The target is an ASCH domain-containing protein from Clostridia, or possibly one domain of it. Its site spans helices, strands and loops, mixing aromatic side chains with charged ones. The binder is an antibody Fv.

Target sequence: MKAITLYEPWATLVAMGEKKIETRSWATSYRGPLAIHAAASMPKWVRELCPKFAKILKIKDYNGSWLYYLEHGTGPFGKVVATCDLVACLPIRTKDELNEMAYADMGENWYVIDGNEYHFGDYTPGRYAWILKNIKPLPEPIPAKGMQRIWNWNNERMCKG

Starting binder: VH: QVQLVQSGAEVKKPGASVKVSCKASGYTFDANAYHWVRQAPGQRLEWMGWINPSFDLEKYSQKFQGRVTITRDTSASTAYMELSSLRSEDTAVYYCAGVVGFLTRDDLEEYWGQGTLVTVSS VL: DIQMTQSPSTLSASVGDRVTITCRASQSIDNFLAWYQQKPGKAPKLLIYDASNLESGVPSRFSGSGSGTEFTLTISSLQPDDFATYYCQQMDDMPLTFGQGTKVEIK

Backbone model:
Amino acid sequence: MKAITLYEPWATLVAMGEKKIETRSWATSYRGPLAIHAAASMPKWVRELCPKFAKILKIKDYNGSWLYYLEHGTGPFGKVVATCDLVACLPIRTKDELNEMAYADMGENWYVIDGNEYHFGDYTPGRYAWILKNIKPLPEPIPAKGMQRIWNWNNERMCKG
Amino acid sequence: QVQLVQSGAEVKKPGASVKVSCKASGYTFDANAYHWVRQAPGQRLEWMGWINPSFDLEKYSQKFQGRVTITRDTSASTAYMELSSLRSEDTAVYYCAGVVGFLTRDDLEEYWGQGTLVTVSS
Amino acid sequence: DIQMTQSPSTLSASVGDRVTITCRASQSIDNFLAWYQQKPGKAPKLLIYDASNLESGVPSRFSGSGSGTEFTLTISSLQPDDFATYYCQQMDDMPLTFGQGTKVEIK
Repeated sequence: MKAITLYEPWATLVAMGEKKIETRSWATSYRGPLAIHAAASMPKWVRELCPKFAKILKIKDYNGSWLYYLEHGTGPFGKVVATCDLVACLPIRTKDELNEMAYADMGENWYVIDGNEYHFGDYTPGRYAWILKNIKPLPEPIPAKGMQRIWNWNNERMCKG
Repeated sequence: QVQLVQSGAEVKKPGASVKVSCKASGYTFDANAYHWVRQAPGQRLEWMGWINPSFDLEKYSQKFQGRVTITRDTSASTAYMELSSLRSEDTAVYYCAGVVGFLTRDDLEEYWGQGTLVTVSS
Repeated sequence: DIQMTQSPSTLSASVGDRVTITCRASQSIDNFLAWYQQKPGKAPKLLIYDASNLESGVPSRFSGSGSGTEFTLTISSLQPDDFATYYCQQMDDMPLTFGQGTKVEIK
């Protein structure tokens, strides 16, 4: 199965269904099953973003939240946390900072990015929106060594649905 | 190929300010973060600060004592660094570096401007 | 601030030599370290990020290793184009500090 690696908290945001679009500076022709892998570590400047994500998610008890634990080093680091389907790769054309919206090019129509999704990606024009569908969190995250870009995850013991 | 093009060399007197621009050249490119780095003659690279508008982040090295401001004009795909209250020891080449993709490890791309010489002399 | 210390400050080598440059951080930075090459009058060029990941277009004779507080840049067989100054930079915590540099000179 193909996989991509994301820093926390973005990997867990996908697993929770809060983030359904991954943004990348590069396009891919790959479509199909995709594993979401959480990076093995997290820079301190990324940890400092956890309270901002808690505000976006309207978490009332931050100290009891998964984001608090991530900020303090507890999370699914170095593990596959979810599987999904990569169904589209769309060029981002317009970012409206005032209204917190972005627009990706579907050819005849626009793919509109709004709400919380706008805050969970980098929608700078010229980047690509990778549309994820059928997101299934793993009941038990599976340790795996991540690699660059799209990589091959060999899991001989995938749970049968 | 994406290149960052910086404004030309400047000569300033002590106490003045300088504002250096950094604009993407090539296909559509609008970096989401800009680092500014300087290098005095014969010295190491020195990180000055960073902005990332996507996360409302703005951080500066305390070494500059609040004299540096980094801004972005998204409509022009241009970043600016302004350094005020210039001193002779601020004579250096000033580099911008545009960074794309702070969200994921493999999405990080880094592009450097050609550098801008700022000379501070009386 | 995280202090980054490189050694040696200057290194004399011949074409074909194996060159090793060390970078030490004043505290753990996990693997969040970059290596740059800089030639006179030019901007730095990213060689390696996250301690061991080779940037696109960088020759495979360059490699990086290490984690925590100690990191190494290796050039397996030095080429004429590799005579330059090399810098490490920590990418863990701001300010994103650089080492003092290592100048690789022809012997």

All structures are computed, and each change in binding reflects a model's judgment of the interface, not a measurement. Numbering runs sequentially along each chain, without an antibody scheme. Residues labelled heavy-chain or light-chain are the binder's, and the others are the target's. Each mutant is compared with the parent, the best design so far.

The first mutant combines heavy-chain D56Q/F102V/D107A with light-chain Y49F. In order, the old residues graze Lys52, pack on Trp45, bind Ser25 and Arg127, and hydrogen-bond to Gln148. This binder is predicted to bind more weakly than the parent. Heavy-chain Gln56 gains a backbone hydrogen bond to Lys52 and heavy-chain Val102 still meets Trp45. However, alanine and phenylalanine cannot make the old polar bonds, which may explain the loss.

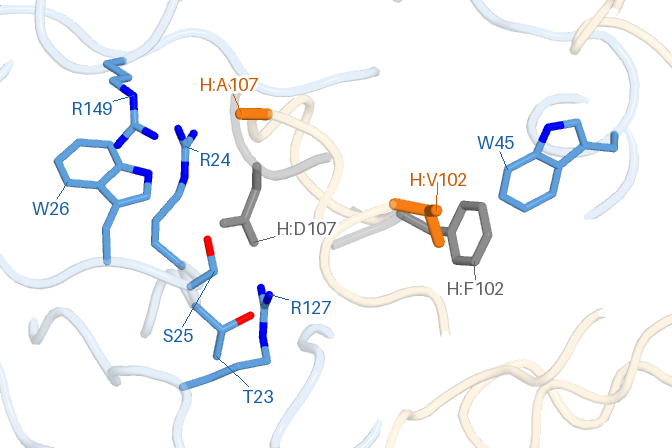
Heavy-chain D107A and F102V near Ser25, Arg127 and Trp45, with old side chains gray, new ones orange and target residues blue. Here and below, any dashes link polar atoms that lie close in one sampled model; the text follows the consensus of the predictions, so the two can differ.

Heavy-chain T104K/D107Q replaces a threonine touching Leu6 and Arg24, along with the same aspartate. For this mutant, the modelled interface binds worse. The lysine reaches Trp10 and the Phe120 backbone but sits near Lys19, while the glutamine makes only glancing contact. Charge repulsion and the lost Arg127 salt bridge could both contribute.

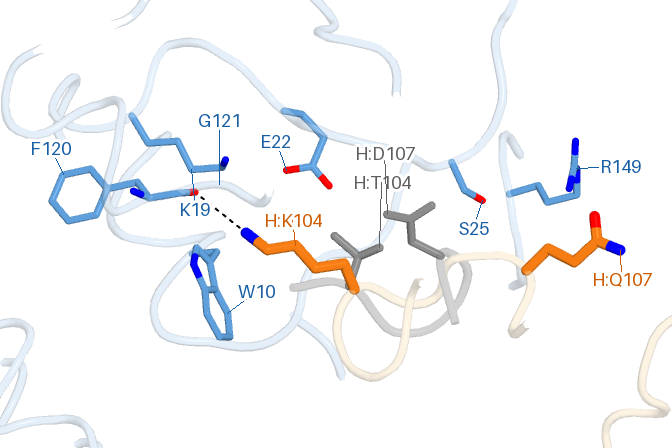
Heavy-chain T104K and D107Q with Trp10, Lys19, Ser25 and Phe120.

Next comes heavy-chain T28S/L103P/D107Y with light-chain F32A. The threonine grazes Gly126, the leucine packs on Trp10 and Gly121, the aspartate holds Ser25 and Arg127, and the phenylalanine covers Tyr7 and Ser41 through Pro43. Against the parent, predicted binding is far inferior. No reliable pose emerges, so contacts cannot apportion the blame.

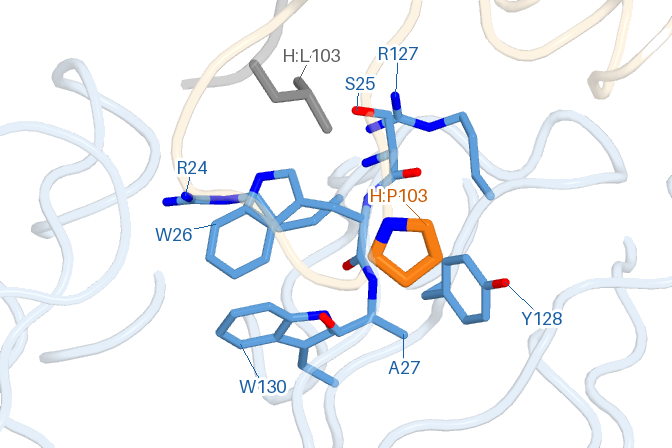
Heavy-chain L103P, overlaid on the parent's pose, with Arg24, Ser25, Trp26 and Arg127.

Light-chain L96F changes a CDR-L3 leucine that has no consistent target contact. In its presence, computed binding appears enhanced, and this mutant becomes the parent. The new ring packs on Trp45 as light-chain Met94 eases away. A larger aromatic side chain probably reaches the tryptophan where leucine falls short.

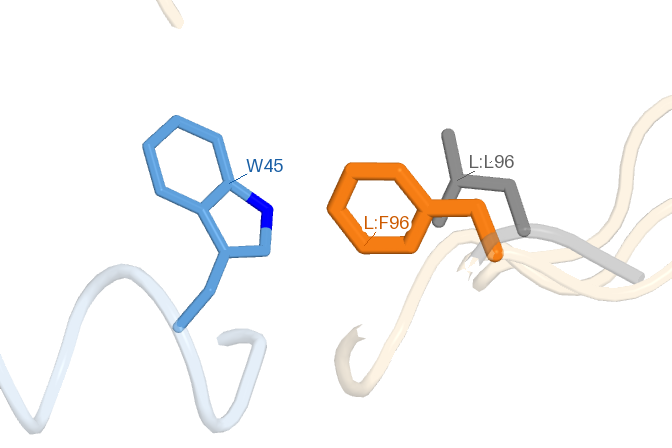
Light-chain L96F beside Trp45.

Heavy-chain D56Y/V100A with light-chain M94F alters residues that, respectively, bond through the backbone to Lys52, pack on Arg127 and brush Trp45. This binder is expected to bind about as strongly as the parent, which stays. The tyrosine finds Glu100 and His119, and the phenylalanine packs on Trp45, but the alanine loosens from Arg127. Gains and losses may cancel.

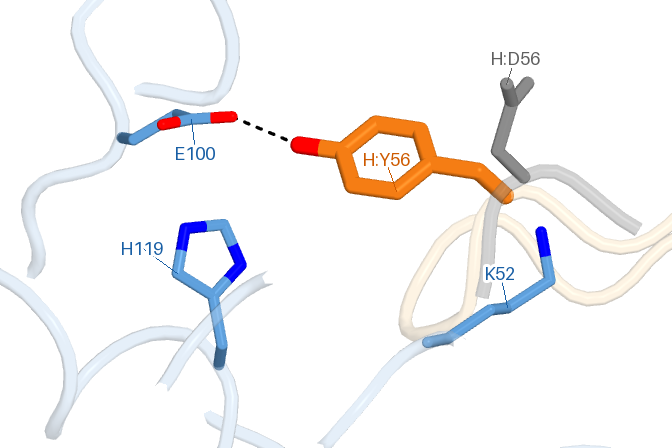
Heavy-chain D56Y with Lys52, Glu100 and His119.

In heavy-chain L57F/T104S/R105P, the outgoing leucine skims Trp45 and Lys52, the threonine rests on Arg24, and the arginine on Tyr7. The predicted interface binds better, and all three substitutions are kept. Phenylalanine lies across Glu48, Leu49 and Lys52, serine hydrogen-bonds to Glu22, and proline packs along Thr5, Leu6 and Tyr7. Broader packing in CDR-H2 and CDR-H3 is a plausible cause, though no substitution is isolated.

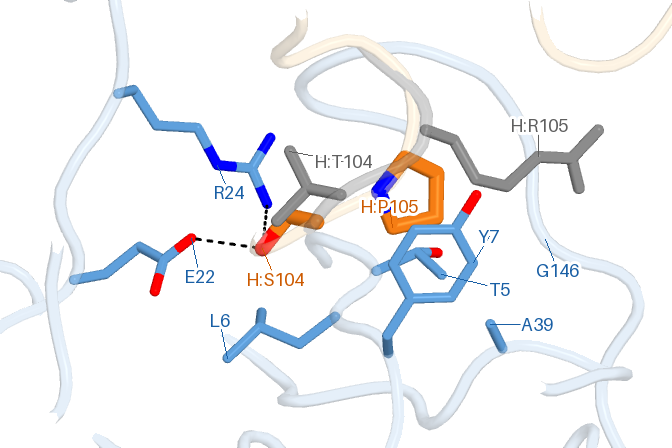
Heavy-chain T104S and R105P with Thr5, Leu6, Tyr7, Glu22 and Arg24.

Heavy-chain T28G/N52L replaces a threonine at the edge of Pro125 and an asparagine with no lasting contact. Set against the parent, its modelled binding is superior, so both are carried forward. The glycine remains peripheral, while the leucine packs on Trp45 and Leu49. Matching this hydrophobic helical surface with a nonpolar side chain is the likelier explanation.

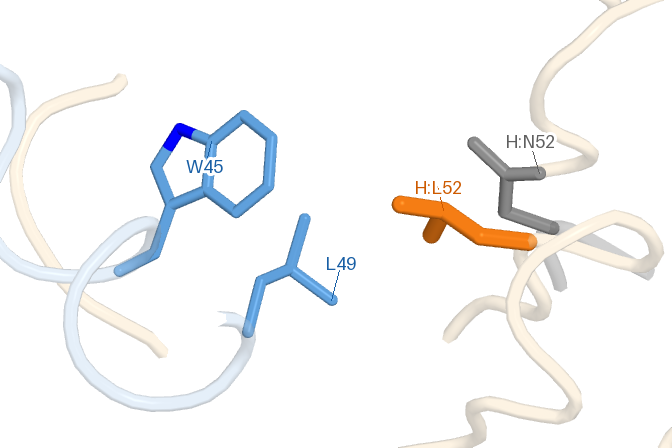
Heavy-chain N52L with Trp45 and Leu49.

Heavy-chain D30H/V100R/G101H/D106E changes, in order, a salt bridge partner of Lys95, a valine on Thr124 and Arg127, a glycine bonded to Asp122, and an aspartate on Gln148. With these substitutions, predicted binding appears diminished. Heavy-chain His30 bonds to Glu97 and heavy-chain Glu106 pairs with Arg24, but the Lys95 bridge and the backbone bond to Asp122 disappear. Heavy-chain Arg100 also sits against Arg127, probably adding repulsion.

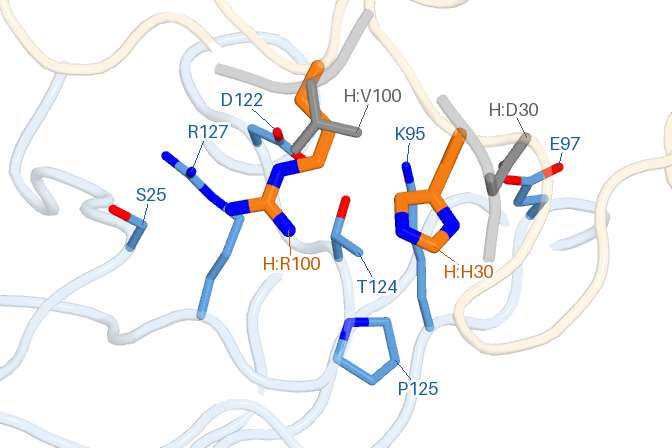
Heavy-chain D30H and V100R with Lys95, Glu97, Thr124 and Arg127.

Heavy-chain N32S/L103G comes with light-chain M94L. The asparagine touches Asp122, the leucine covers Trp10, Gly121 and Asp122, and the methionine meets Trp45 and Glu48. This mutant is computed to bind about as well as the parent, which is retained. Serine hydrogen-bonds to Asp122, glycine pairs its backbone with that of Tyr7, and the new leucine keeps Trp45. These hydrogen bonds may offset the lost Trp10 packing.

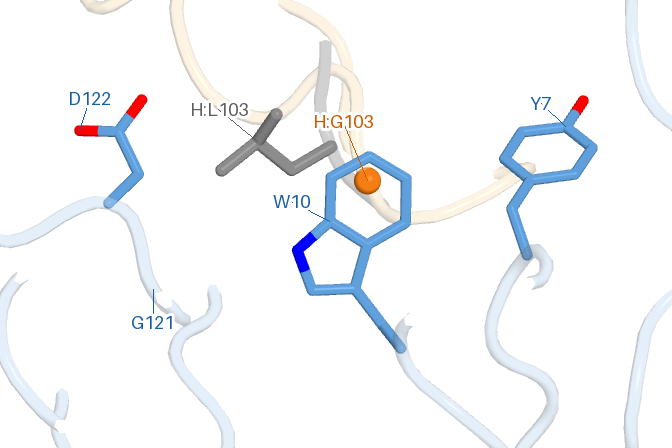
Heavy-chain L103G with Tyr7, Trp10, Gly121 and Asp122.

Heavy-chain V100A/S104T is joined by light-chain F32I/F96S. The valine lies on Thr124 and Arg127, the serine contacts Glu22 and Arg24, light-chain Phe32 spans Tyr7 and Ser41 through Pro43, and light-chain Phe96 meets Trp45. The modelled interface binds far worse. Isoleucine keeps only Pro43, the new serine misses Trp45, and both heavy-chain replacements make scant contact. Since V100A appeared earlier in a neutral mutant, losing both rings is the stronger suspect.

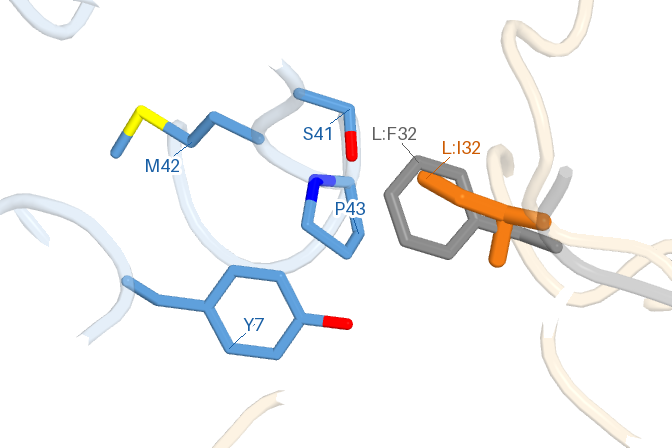
Light-chain F32I with Tyr7, Ser41, Met42 and Pro43.

Heavy-chain F57Y/L103I alters the ring on Glu48, Leu49 and Lys52 and the leucine on Trp10, Gly121 and Asp122. Predicted binding is indistinguishable from the parent's, and neither is adopted. Tyrosine adds a hydrogen bond to Glu48, and isoleucine keeps Trp10 and Gly121. These conservative substitutions seem to preserve the main packing.

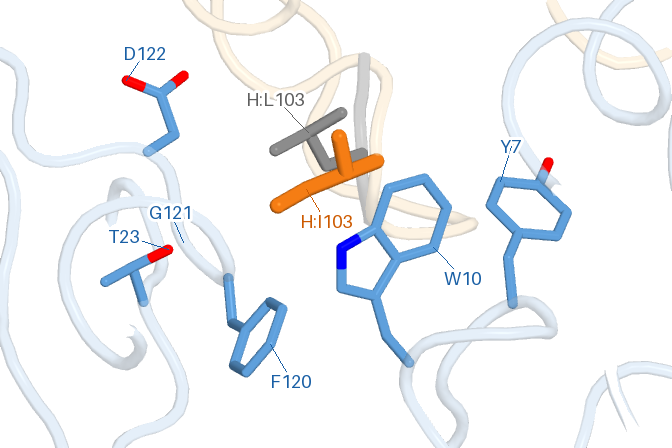
Heavy-chain L103I with Trp10, Gly121 and Asp122.

Heavy-chain F102L/D107V replaces a ring on Trp45 and the aspartate contacting Arg24, Ser25 and Arg127. Computed binding appears unaffected, and the parent stands. Leucine still packs on Trp45, while valine gives up the aspartate's polar bonds. Those bonds therefore seem dispensable here, perhaps because heavy-chain Pro105 and Asp106 pick up Arg24. This cautions against blaming the earlier losses on the aspartate's removal alone.

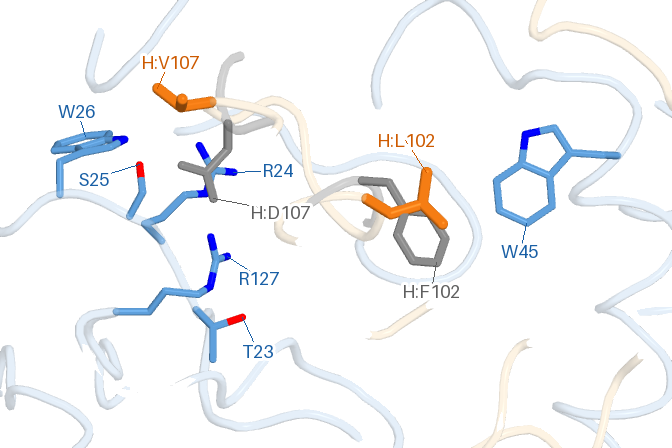
Heavy-chain D107V and F102L with Arg24, Ser25, Arg127 and Trp45.

Heavy-chain S104G removes a side chain that hydrogen-bonds to Glu22 and packs on Arg24. This binder is predicted to match the parent, so the serine stays. Glycine makes little contact, but neighboring CDR-H3 residues form backbone bonds to Tyr7 and Gln148. The loop apparently adjusts enough to compensate.

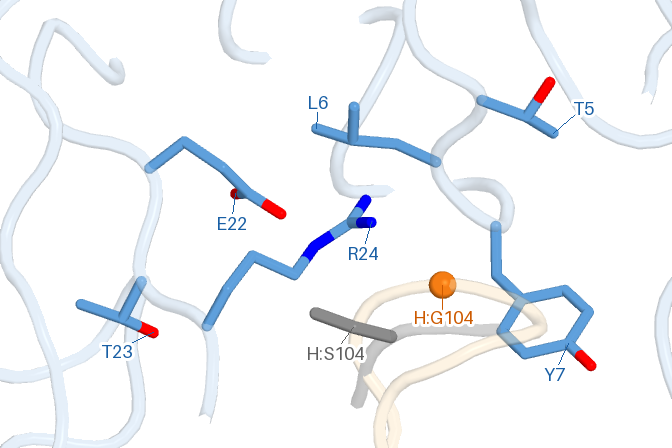
Heavy-chain S104G with Tyr7, Glu22 and Arg24.

Heavy-chain S54L/L103M/P105V is paired with light-chain N53T. The serine's backbone bonds to His119, the leucine covers Trp10, Gly121 and Asp122, the proline lines Thr5 through Tyr7, and the asparagine bonds to Gln148. The modelled interface binds better, making this the parent. Heavy-chain Leu54 adds packing on Tyr118 and His119, and methionine keeps Trp10 and Gly121. Valine, which unlike proline has a backbone NH, preserves the packing and hydrogen-bonds to Arg24. These additions probably outweigh the lost bond to Gln148.

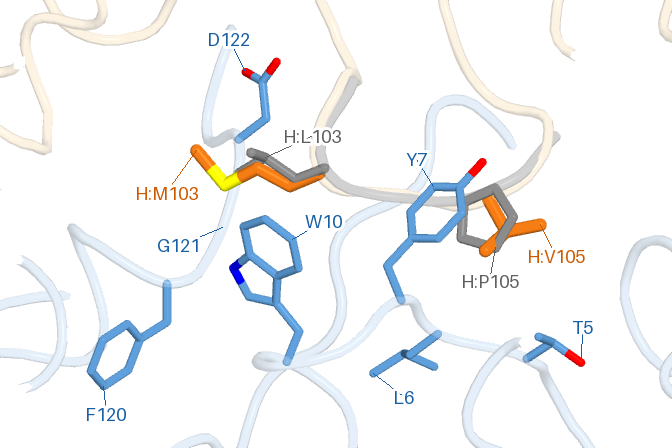
Heavy-chain L103M and P105V with Thr5, Leu6, Tyr7, Trp10 and Gly121.

Heavy-chain F55Q/F102V with light-chain F32W replaces three phenylalanines: one on Leu49, Phe53 and Ile56, one on Trp45, and one on Ser41 through Pro43. Expected binding is indistinguishable from that of the parent, which remains. Glutamine keeps only Leu49, valine still meets Trp45, and tryptophan extends to Tyr7. The larger ring may make up for thinner packing elsewhere.

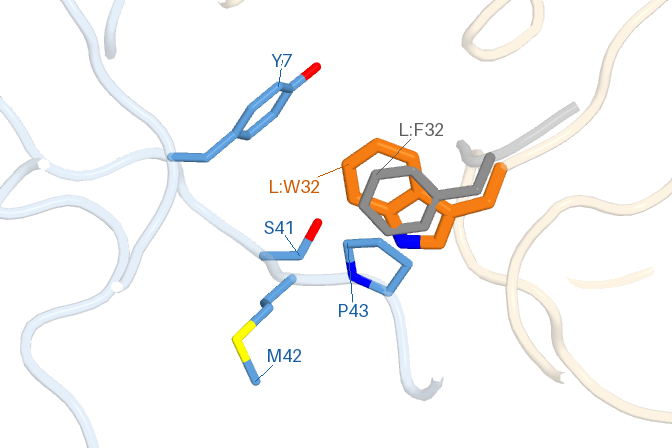
Light-chain F32W with Tyr7, Ser41, Met42 and Pro43.

The best design carries heavy-chain T28G/N52L/S54L/L57F/L103M/T104S/P105V (the last position originally arginine) and light-chain N53T/L96F. It is predicted to bind far better than the start, with a confidently modelled interface.

Final binder: VH: QVQLVQSGAEVKKPGASVKVSCKASGYGFDANAYHWVRQAPGQRLEWMGWILPLFDFEKYSQKFQGRVTITRDTSASTAYMELSSLRSEDTAVYYCAGVVGFMSVDDLEEYWGQGTLVTVSS VL: DIQMTQSPSTLSASVGDRVTITCRASQSIDNFLAWYQQKPGKAPKLLIYDASTLESGVPSRFSGSGSGTEFTLTISSLQPDDFATYYCQQMDDMPFTFGQGTKVEIK

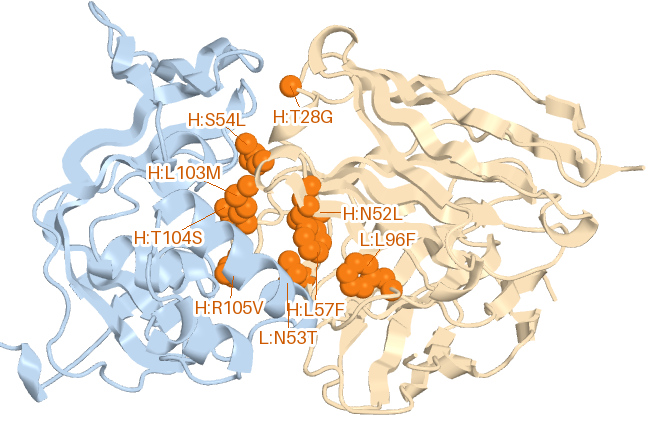
The final complex, with the target pale blue, the binder pale orange and side chains that differ from the start as orange spheres.

For this target, the predictions favor hydrophobic coverage of Trp45 and its helix. Light-chain Phe96 has the clearest support, alongside heavy-chain Leu52 and an aromatic at heavy-chain 57. They also favor an aromatic at light-chain 32 over Ser41 through Pro43, and nonpolar residues at heavy-chain 54 against Tyr118 and His119 and at heavy-chain 105 along Thr5 through Tyr7.

In CDR-H3, position 104 suits serine or glycine, while 102 and 103 accept several aliphatic side chains. Heavy-chain Asp107 supplies polar bonds to Ser25 and Arg127 but appears replaceable in some settings. Although the evidence comes from combined substitutions, the predictions argue against shrinking the light-chain aromatics, putting proline at heavy-chain 103, or placing positive charges near Lys19 and Arg127.